Fitting a nanobody to a phosphopantetheine-binding protein

The site on this phosphopantetheine-binding protein from Flavobacteriaceae posed a problem of mixed chemistry. Its helices displayed phenylalanines and other hydrophobic side chains among lysines and glutamates, so a binder had to cover oily surface without stranding the charges nearby. All structures and outcomes described here were predicted by computation, and none was measured.

The target sequence was: SSADVIQLEYIAPTDEIEEKLVAIWEDILGLEKIGVTDNFFELGGNSLKATVLINRINRAFDTRFSIQDLYKTQDIIGVSKKLKFIVFQNQLAVETADDLDEILI

The starting nanobody was: QVQLVESGGGLVQAGGSLRLSCAASGYTFSIDGMGWFRQAPGKEREGVAAMDTDGVEKLYADSVKGRFTISRDKGKNTVYLQMDSLKPEDTATYYCAAMELKSINHPILHWGQGTQVTVSS

A model of the two together, with the target as the first chain:
Amino acid sequence: SSADVIQLEYIAPTDEIEEKLVAIWEDILGLEKIGVTDNFFELGGNSLKATVLINRINRAFDTRFSIQDLYKTQDIIGVSKKLKFIVFQNQLAVETADDLDEILI
Amino acid sequence: QVQLVESGGGLVQAGGSLRLSCAASGYTFSIDGMGWFRQAPGKEREGVAAMDTDGVEKLYADSVKGRFTISRDKGKNTVYLQMDSLKPEDTATYYCAAMELKSINHPILHWGQGTQVTVSS
Repeated sequence: SSADVIQLEYIAPTDEIEEKLVAIWEDILGLEKIGVTDNFFELGGNSLKATVLINRINRAFDTRFSIQDLYKTQDIIGVSKKLKFIVFQNQLAVETADDLDEILI
Repeated sequence: QVQLVESGGGLVQAGGSLRLSCAASGYTFSIDGMGWFRQAPGKEREGVAAMDTDGVEKLYADSVKGRFTISRDKGKNTVYLQMDSLKPEDTATYYCAAMELKSINHPILHWGQGTQVTVSS
């Protein structure tokens, strides 16, 4: 294949978290073949769909991902990185048993 | 496999400072975050500080905010913990940790061997 292959514009998911986010993105936006660097708002996302997206993400991953987090990230790679750090934050708190109110957002 | 090597621990007087280092080697491209934990005798291991791979997001335990600073060398998997205004209650074995996260429900934490920090009153 040549160096001008369209695949350079489409970046496929590479782990389970990115795959789940693609599925959520596709369902909310009614699109297919969403790449992990595609901007949510450029694909037709809006504030209403962003609210739905946040609820879906938090339900799927059991996290407290915020709308501000989405506006700072705007694509699946960015959301994935933020989710991973939230999980790391939770690992810091889990070592103190039954002190769950310190990890709530 | 990821290997973590801590250094910089020791004995210091209250009010003093220490700087811990943690160098990660091996298959480090899969690391999603790095941080520091500590464990005092008879206590559970607790988180001290964490940062993402880009060094943009940082988190500190309330007990160390304003006294400890986590940092990293740009482009390297080496993290540091600068510990200032040390107190006797900071005495613990300090562990470096690196997290891999392929699935949100199955975090894998890699641990260093630990370095002892002792703060005398």

Residues are numbered sequentially along each chain, not by an antibody convention. At each step, a script made one or two swaps in the parent sequence, meaning the best design up to that point.

The first step, P107T, came out behind the parent sequence in predicted binding. Pro107, in the binder's CDR3 loop, had rested against the target's Val87 and Gln91, but the threonine variant could not be placed reliably. Proline restricts the backbone, so the loop may have depended on its stiffness.

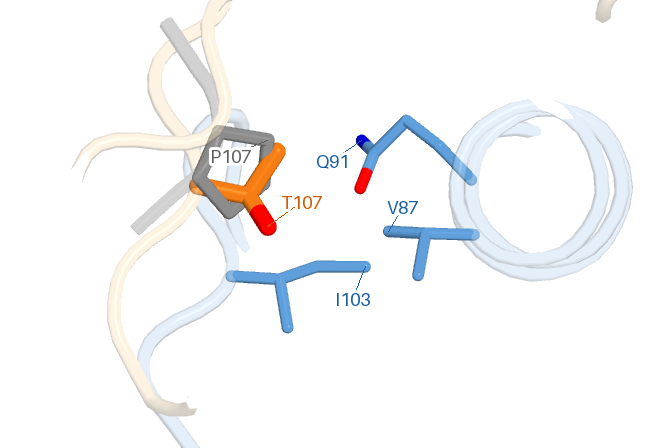
P107T near the target's Val87, Gln91 and Ile103, with the old side chain in gray, the new one in orange and target residues in blue. Only one of the repeated predictions is pictured each time, with dashes for its possible hydrogen bonds; a bond that most other predictions lack is treated as absent in the text.

When it came to D52N with M99Q, modelled binding got worse. The binder's Asp52, in CDR2, had touched the target's Phe85, and its Met99, in CDR3, had touched Phe88. One swap removed a charge and the other made a hydrophobic side chain polar. No dependable complex emerged, and this step could not apportion the blame.

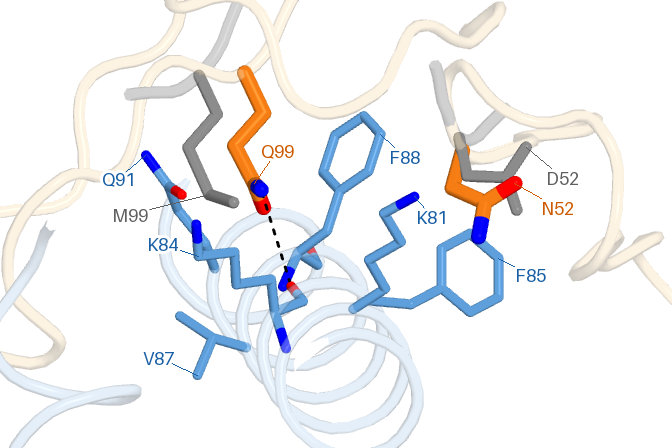
D52N and M99Q with the target's Lys81, Lys84, Phe85, Val87, Phe88 and Gln91.

For D52E, the result was a large deterioration in predicted binding, again without a trustworthy structure. Glutamate kept the charge and added only one methylene group, so charge alone was evidently insufficient. The binder may have needed aspartate's short reach beside the target's Phe85.

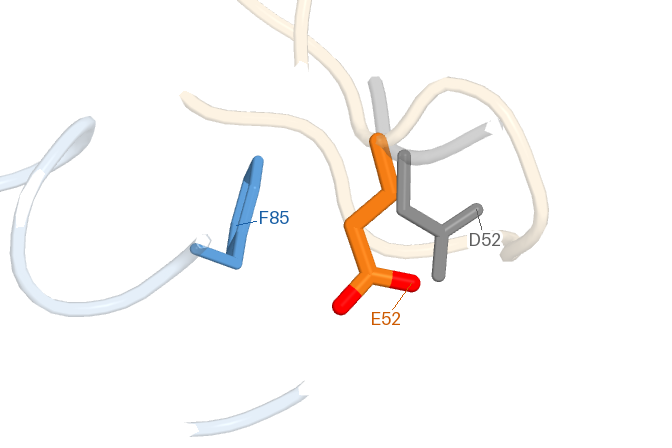
D52E beside the target's Phe85.

G35Y with K102H weakened computed binding. The binder's Gly35, in CDR1, had only grazed the target's Phe88, while its Lys102, in CDR3, lay at the fringe of Asp15, Glu16 and Ile17. Crowding by tyrosine or loss of a positive charge near those acids could have been responsible, but the variant's placement was too uncertain to say.

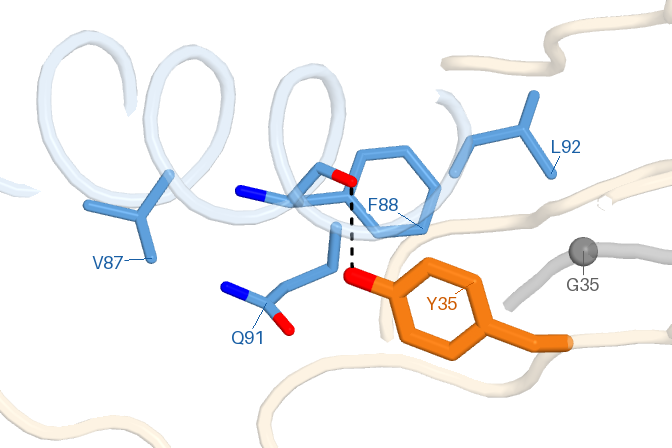
G35Y near the target's Val87, Phe88, Gln91 and Leu92.

Once L59V and L101I were made, the modelled interaction was much as before, and the parent sequence stayed. In CDR2, Val59 still reached the target's Phe85, Gln89 and Leu92. In CDR3, Ile101 kept the target's Lys84 and Val87 but lost Ile17, while the binder's Met99 picked up Gln91. These conservative hydrophobic changes appeared tolerable together.

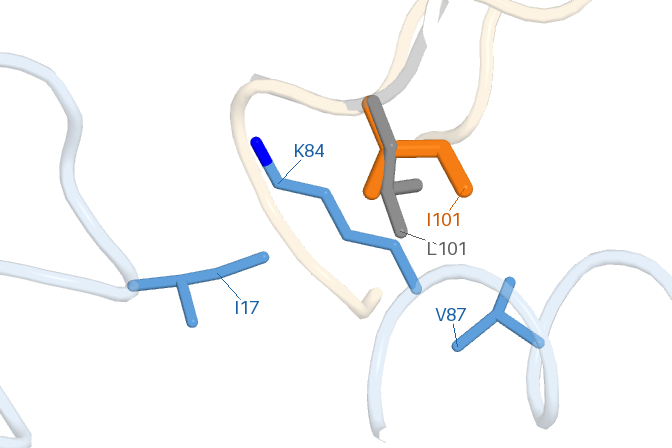
L101I with the target's Ile17, Lys84 and Val87.

If tested, G33S would be expected to finish level with the parent sequence. Serine turned a marginal approach by CDR1 to the target's Phe88 into direct contact, and the binder's Ala50 and Asp54 gained contacts with Phe85 and Lys81, respectively. There seemed to be room for a small side chain, but the swap was not retained.

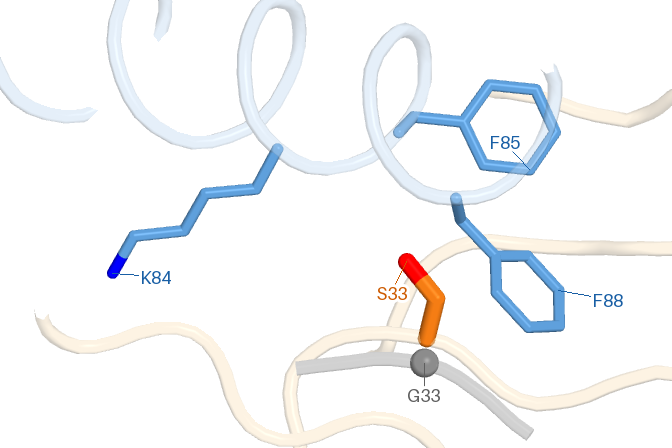
G33S near the target's Lys84, Phe85 and Phe88.

With G35I, predicted binding got worse. Isoleucine reached the target's Gln91, as did the binder's Met99, but the nanobody moved. Its Phe37 lost the target's Leu92, its Ala50 lost Phe88, and its Glu57 lost a salt bridge to Lys82. Together with the earlier tyrosine variant, this suggested that bulk at position 35 disturbed the seating of the surrounding residues.

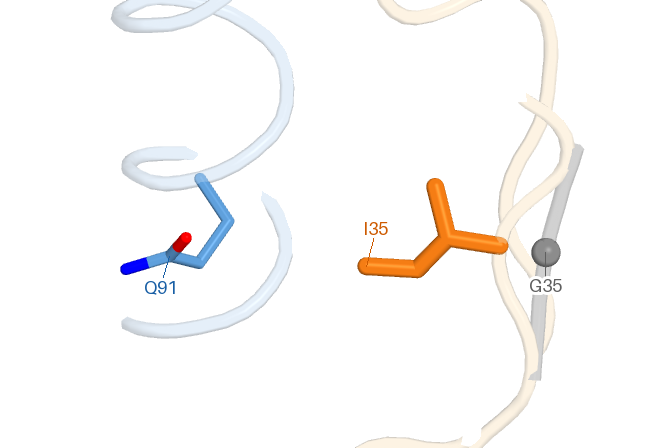
G35I and the target's Gln91, with the old binder superimposed on the new pose.

The outcome for A50F was a decline in computed binding. Ala50, in CDR2, already lay against the target's Phe88 and Leu92, and the phenylalanine variant had no well-defined position on the target. An aromatic ring suited the chemistry of this patch but probably exceeded the available space.

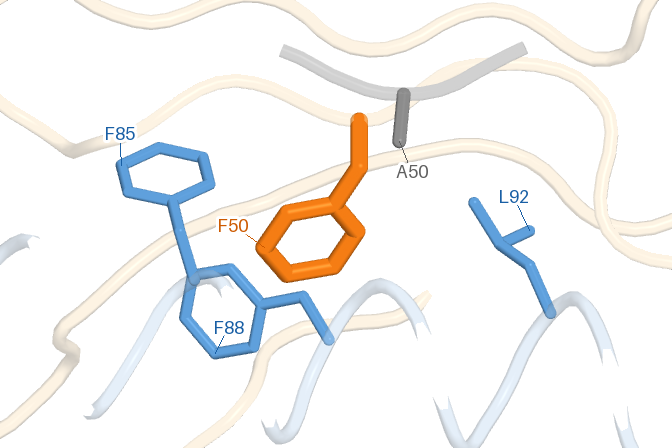
A50F near the target's Phe85, Phe88 and Leu92.

L109M had little effect on predicted binding and was not kept. Methionine at this CDR3 position preserved leucine's contact with the target's Phe88 and gave up the one with Gln91. Another hydrophobic side chain of similar size apparently served about as well.

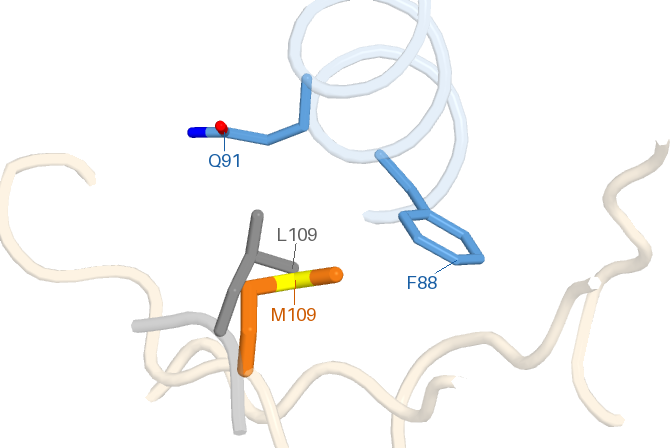
L109M with the target's Phe88 and Gln91.

After E57Q, the modelled interaction was preserved, leaving the parent sequence in place. Glu57, in CDR2, had formed a salt bridge with the target's Lys82 and touched Phe85. Glutamine hydrogen-bonded to the same lysine and lay against both residues, which suggested that the negative charge was dispensable.

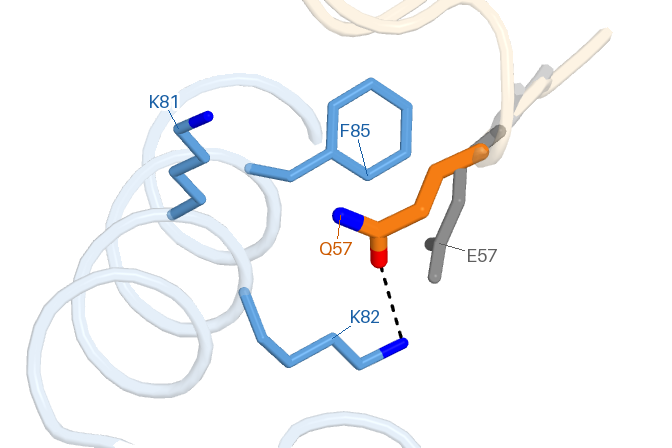
E57Q with the target's Lys81, Lys82 and Phe85.

A97I came out ahead in predicted binding and became the new parent sequence. Ala97, at the base of CDR3, had scarcely reached the target's Phe88, whereas isoleucine met both Phe88 and Leu92. The nanobody settled differently: its Ala50 lost Leu92, its Leu109 reached the target's Glu95, and its framework Arg45 gained a salt bridge to Glu95 and a hydrogen bond to that residue's backbone. The branched side chain probably filled a hydrophobic gap, although the new polar contacts may also have helped.

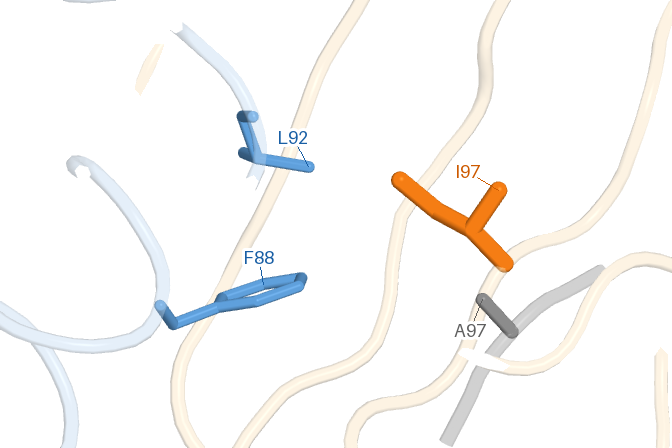
A97I with the target's Phe88 and Leu92.

As for D52Y, computed binding got worse. Tyrosine spread over the target's Lys81, Lys84 and Phe85, where aspartate had touched the phenylalanine alone. However, the binder's Asp54 lost its salt bridge to Lys81, and its Asp32 no longer lay against Lys84. Every replacement tried at position 52 had altered charge, length or both, suggesting that a short acid best suited this lysine-rich corner.

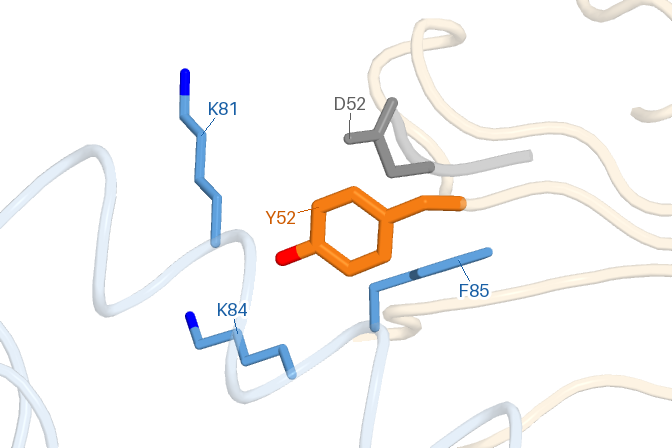
D52Y with the target's Lys81, Lys84 and Phe85.

The result for E57Y with P107L was poorer predicted binding. Tyr57 lay against the target's Lys82 and Phe85 without a salt bridge. Leu107 kept Gln91 but traded Val87 for the target's Ile103, with which it shared a backbone hydrogen bond, and the binder's Asn105 paired similarly with the target's Ile105. The nanobody shifted, and its Phe37 and Arg45 lost Glu95. Neither swap was isolated, though the decline echoed the earlier removal of Pro107.

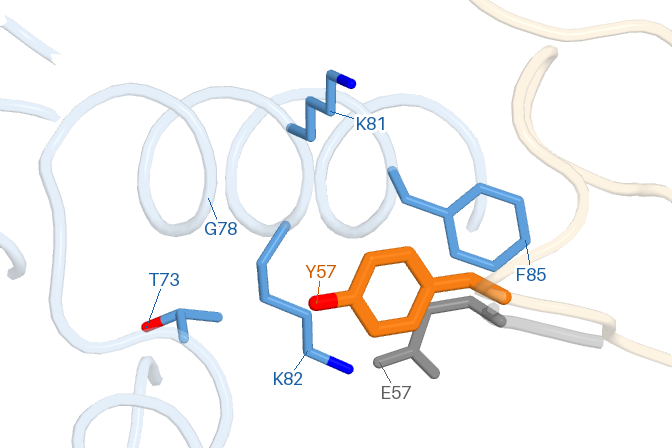
E57Y with the target's Thr73, Gly78, Lys81, Lys82 and Phe85.

M99Q alone left modelled binding about the same and was not carried forward. Glutamine kept the target's Phe88, lost Val87 and hydrogen-bonded to Gln91. In the adjusted complex, the backbone of the binder's Pro107 also bonded to Gln91, while its Asp32 drew back from Lys84. This tolerance cast suspicion on D52N in the earlier pair, although the parent sequence had since changed.

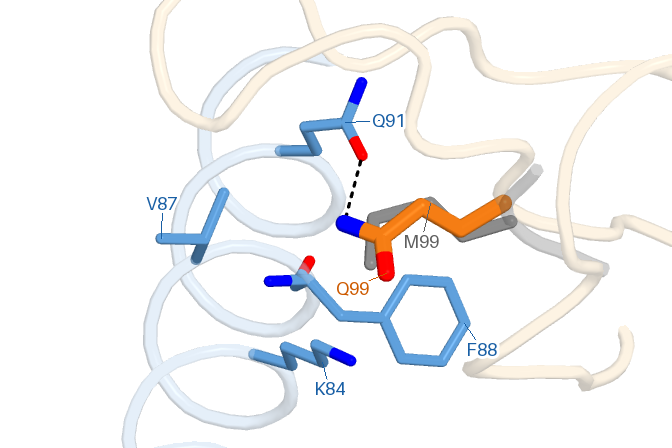
M99Q with the target's Lys84, Val87, Phe88 and Gln91.

Once M34Y and E57M were made, the predicted interaction was roughly unchanged, so neither was kept. In CDR1, Tyr34 remained as marginal to the target's Phe88 as methionine had been. Met57 exchanged the salt bridge for contact along the target's Lys81, Lys82 and Phe85. Elsewhere, the binder's Ile97 lost Leu92, and its Arg45 and Trp111 loosened their hold on Glu95, at no evident net cost.

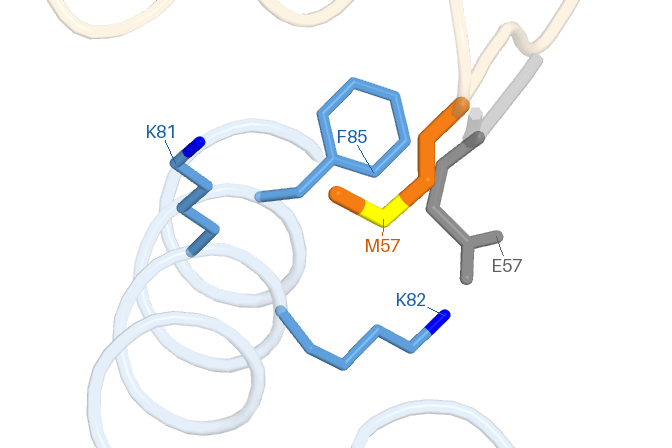
E57M with the target's Lys81, Lys82 and Phe85.

G33A with I104E finished ahead in computed binding, and both entered the parent sequence. Ala33 brought a methyl group against the target's Phe88. In CDR3, Ile104 had touched the target's Ile17, Phe61 and Val87; glutamate kept Phe61, reached Ala60 and formed a salt bridge with Lys20. The binder's Ala50 and Met99 also gained Phe85 and Lys84, respectively. Glutamate plausibly suited a spot where hydrophobic surface met a positive charge, but the gain could be credited only to the pair.

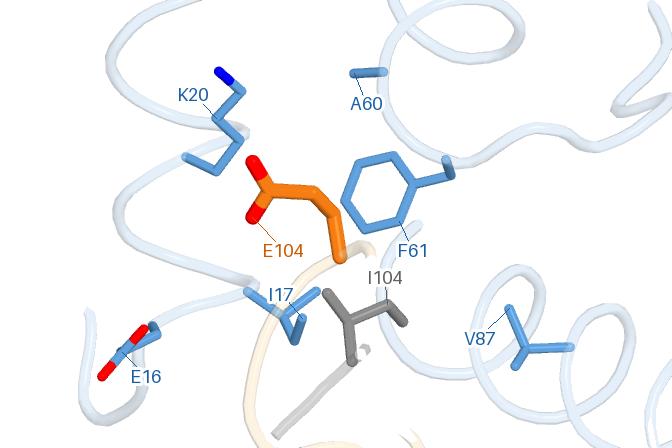
I104E with the target's Glu16, Ile17, Lys20, Ala60, Phe61 and Val87.

When it came to E57M alone, predicted binding stayed about where it was, and the parent sequence stood. Methionine again lay along the target's Lys81, Lys82 and Phe85, while the binder's Asp54 lost some contact with Lys81. Contact with the lysines' hydrocarbon stems may have offset the missing salt bridge.

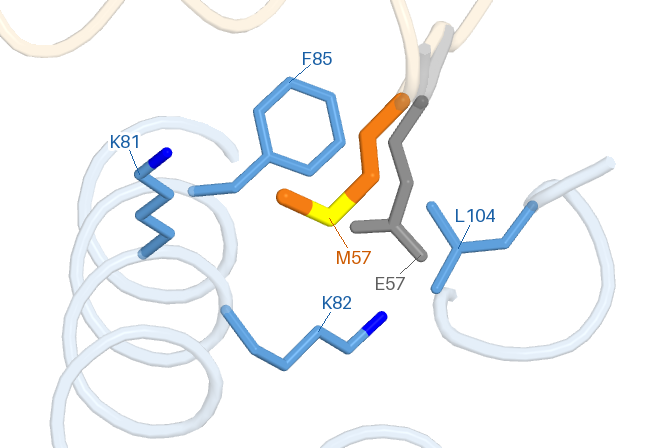
E57M with the target's Lys81, Lys82, Phe85 and Leu104, the old binder being superimposed on the new pose.

The best design overall carried G33A, A97I and I104E. It was predicted to bind far better than the starting nanobody, although its interface was modelled with only moderate confidence.

Its sequence was: QVQLVESGGGLVQAGGSLRLSCAASGYTFSIDAMGWFRQAPGKEREGVAAMDTDGVEKLYADSVKGRFTISRDKGKNTVYLQMDSLKPEDTATYYCIAMELKSENHPILHWGQGTQVTVSS

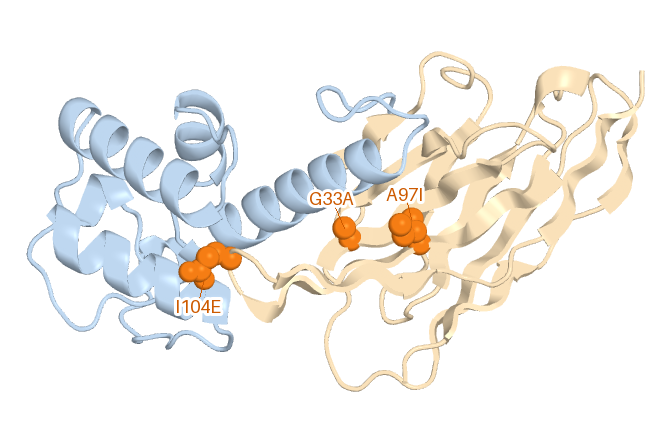
The final complex, with the target in pale blue, the binder in pale orange and side chains that differ from the start as orange spheres.

The predictions favored a hydrophobic center sized closely to the target's Phe85, Val87, Phe88 and Leu92. On the binder, this meant isoleucine at 97, small residues at 33 and 50, and glycine at 35, supported by Phe37, Leu59, Met99 and Leu101, with Pro107 and Leu109 against the target's Gln91. Around that center they favored acids facing the target's lysines: Asp32 at Lys84, Asp54 at Lys81 and Glu104 at Lys20, the last introduced only alongside Ala33. Position 57 also accepted glutamine or methionine, and positions 59, 99, 101 and 109 tolerated replacements of similar size. The changes to avoid, on these predictions, were bulk at 35 or 50, replacement of Asp52 even by a close relative, and loss of Pro107.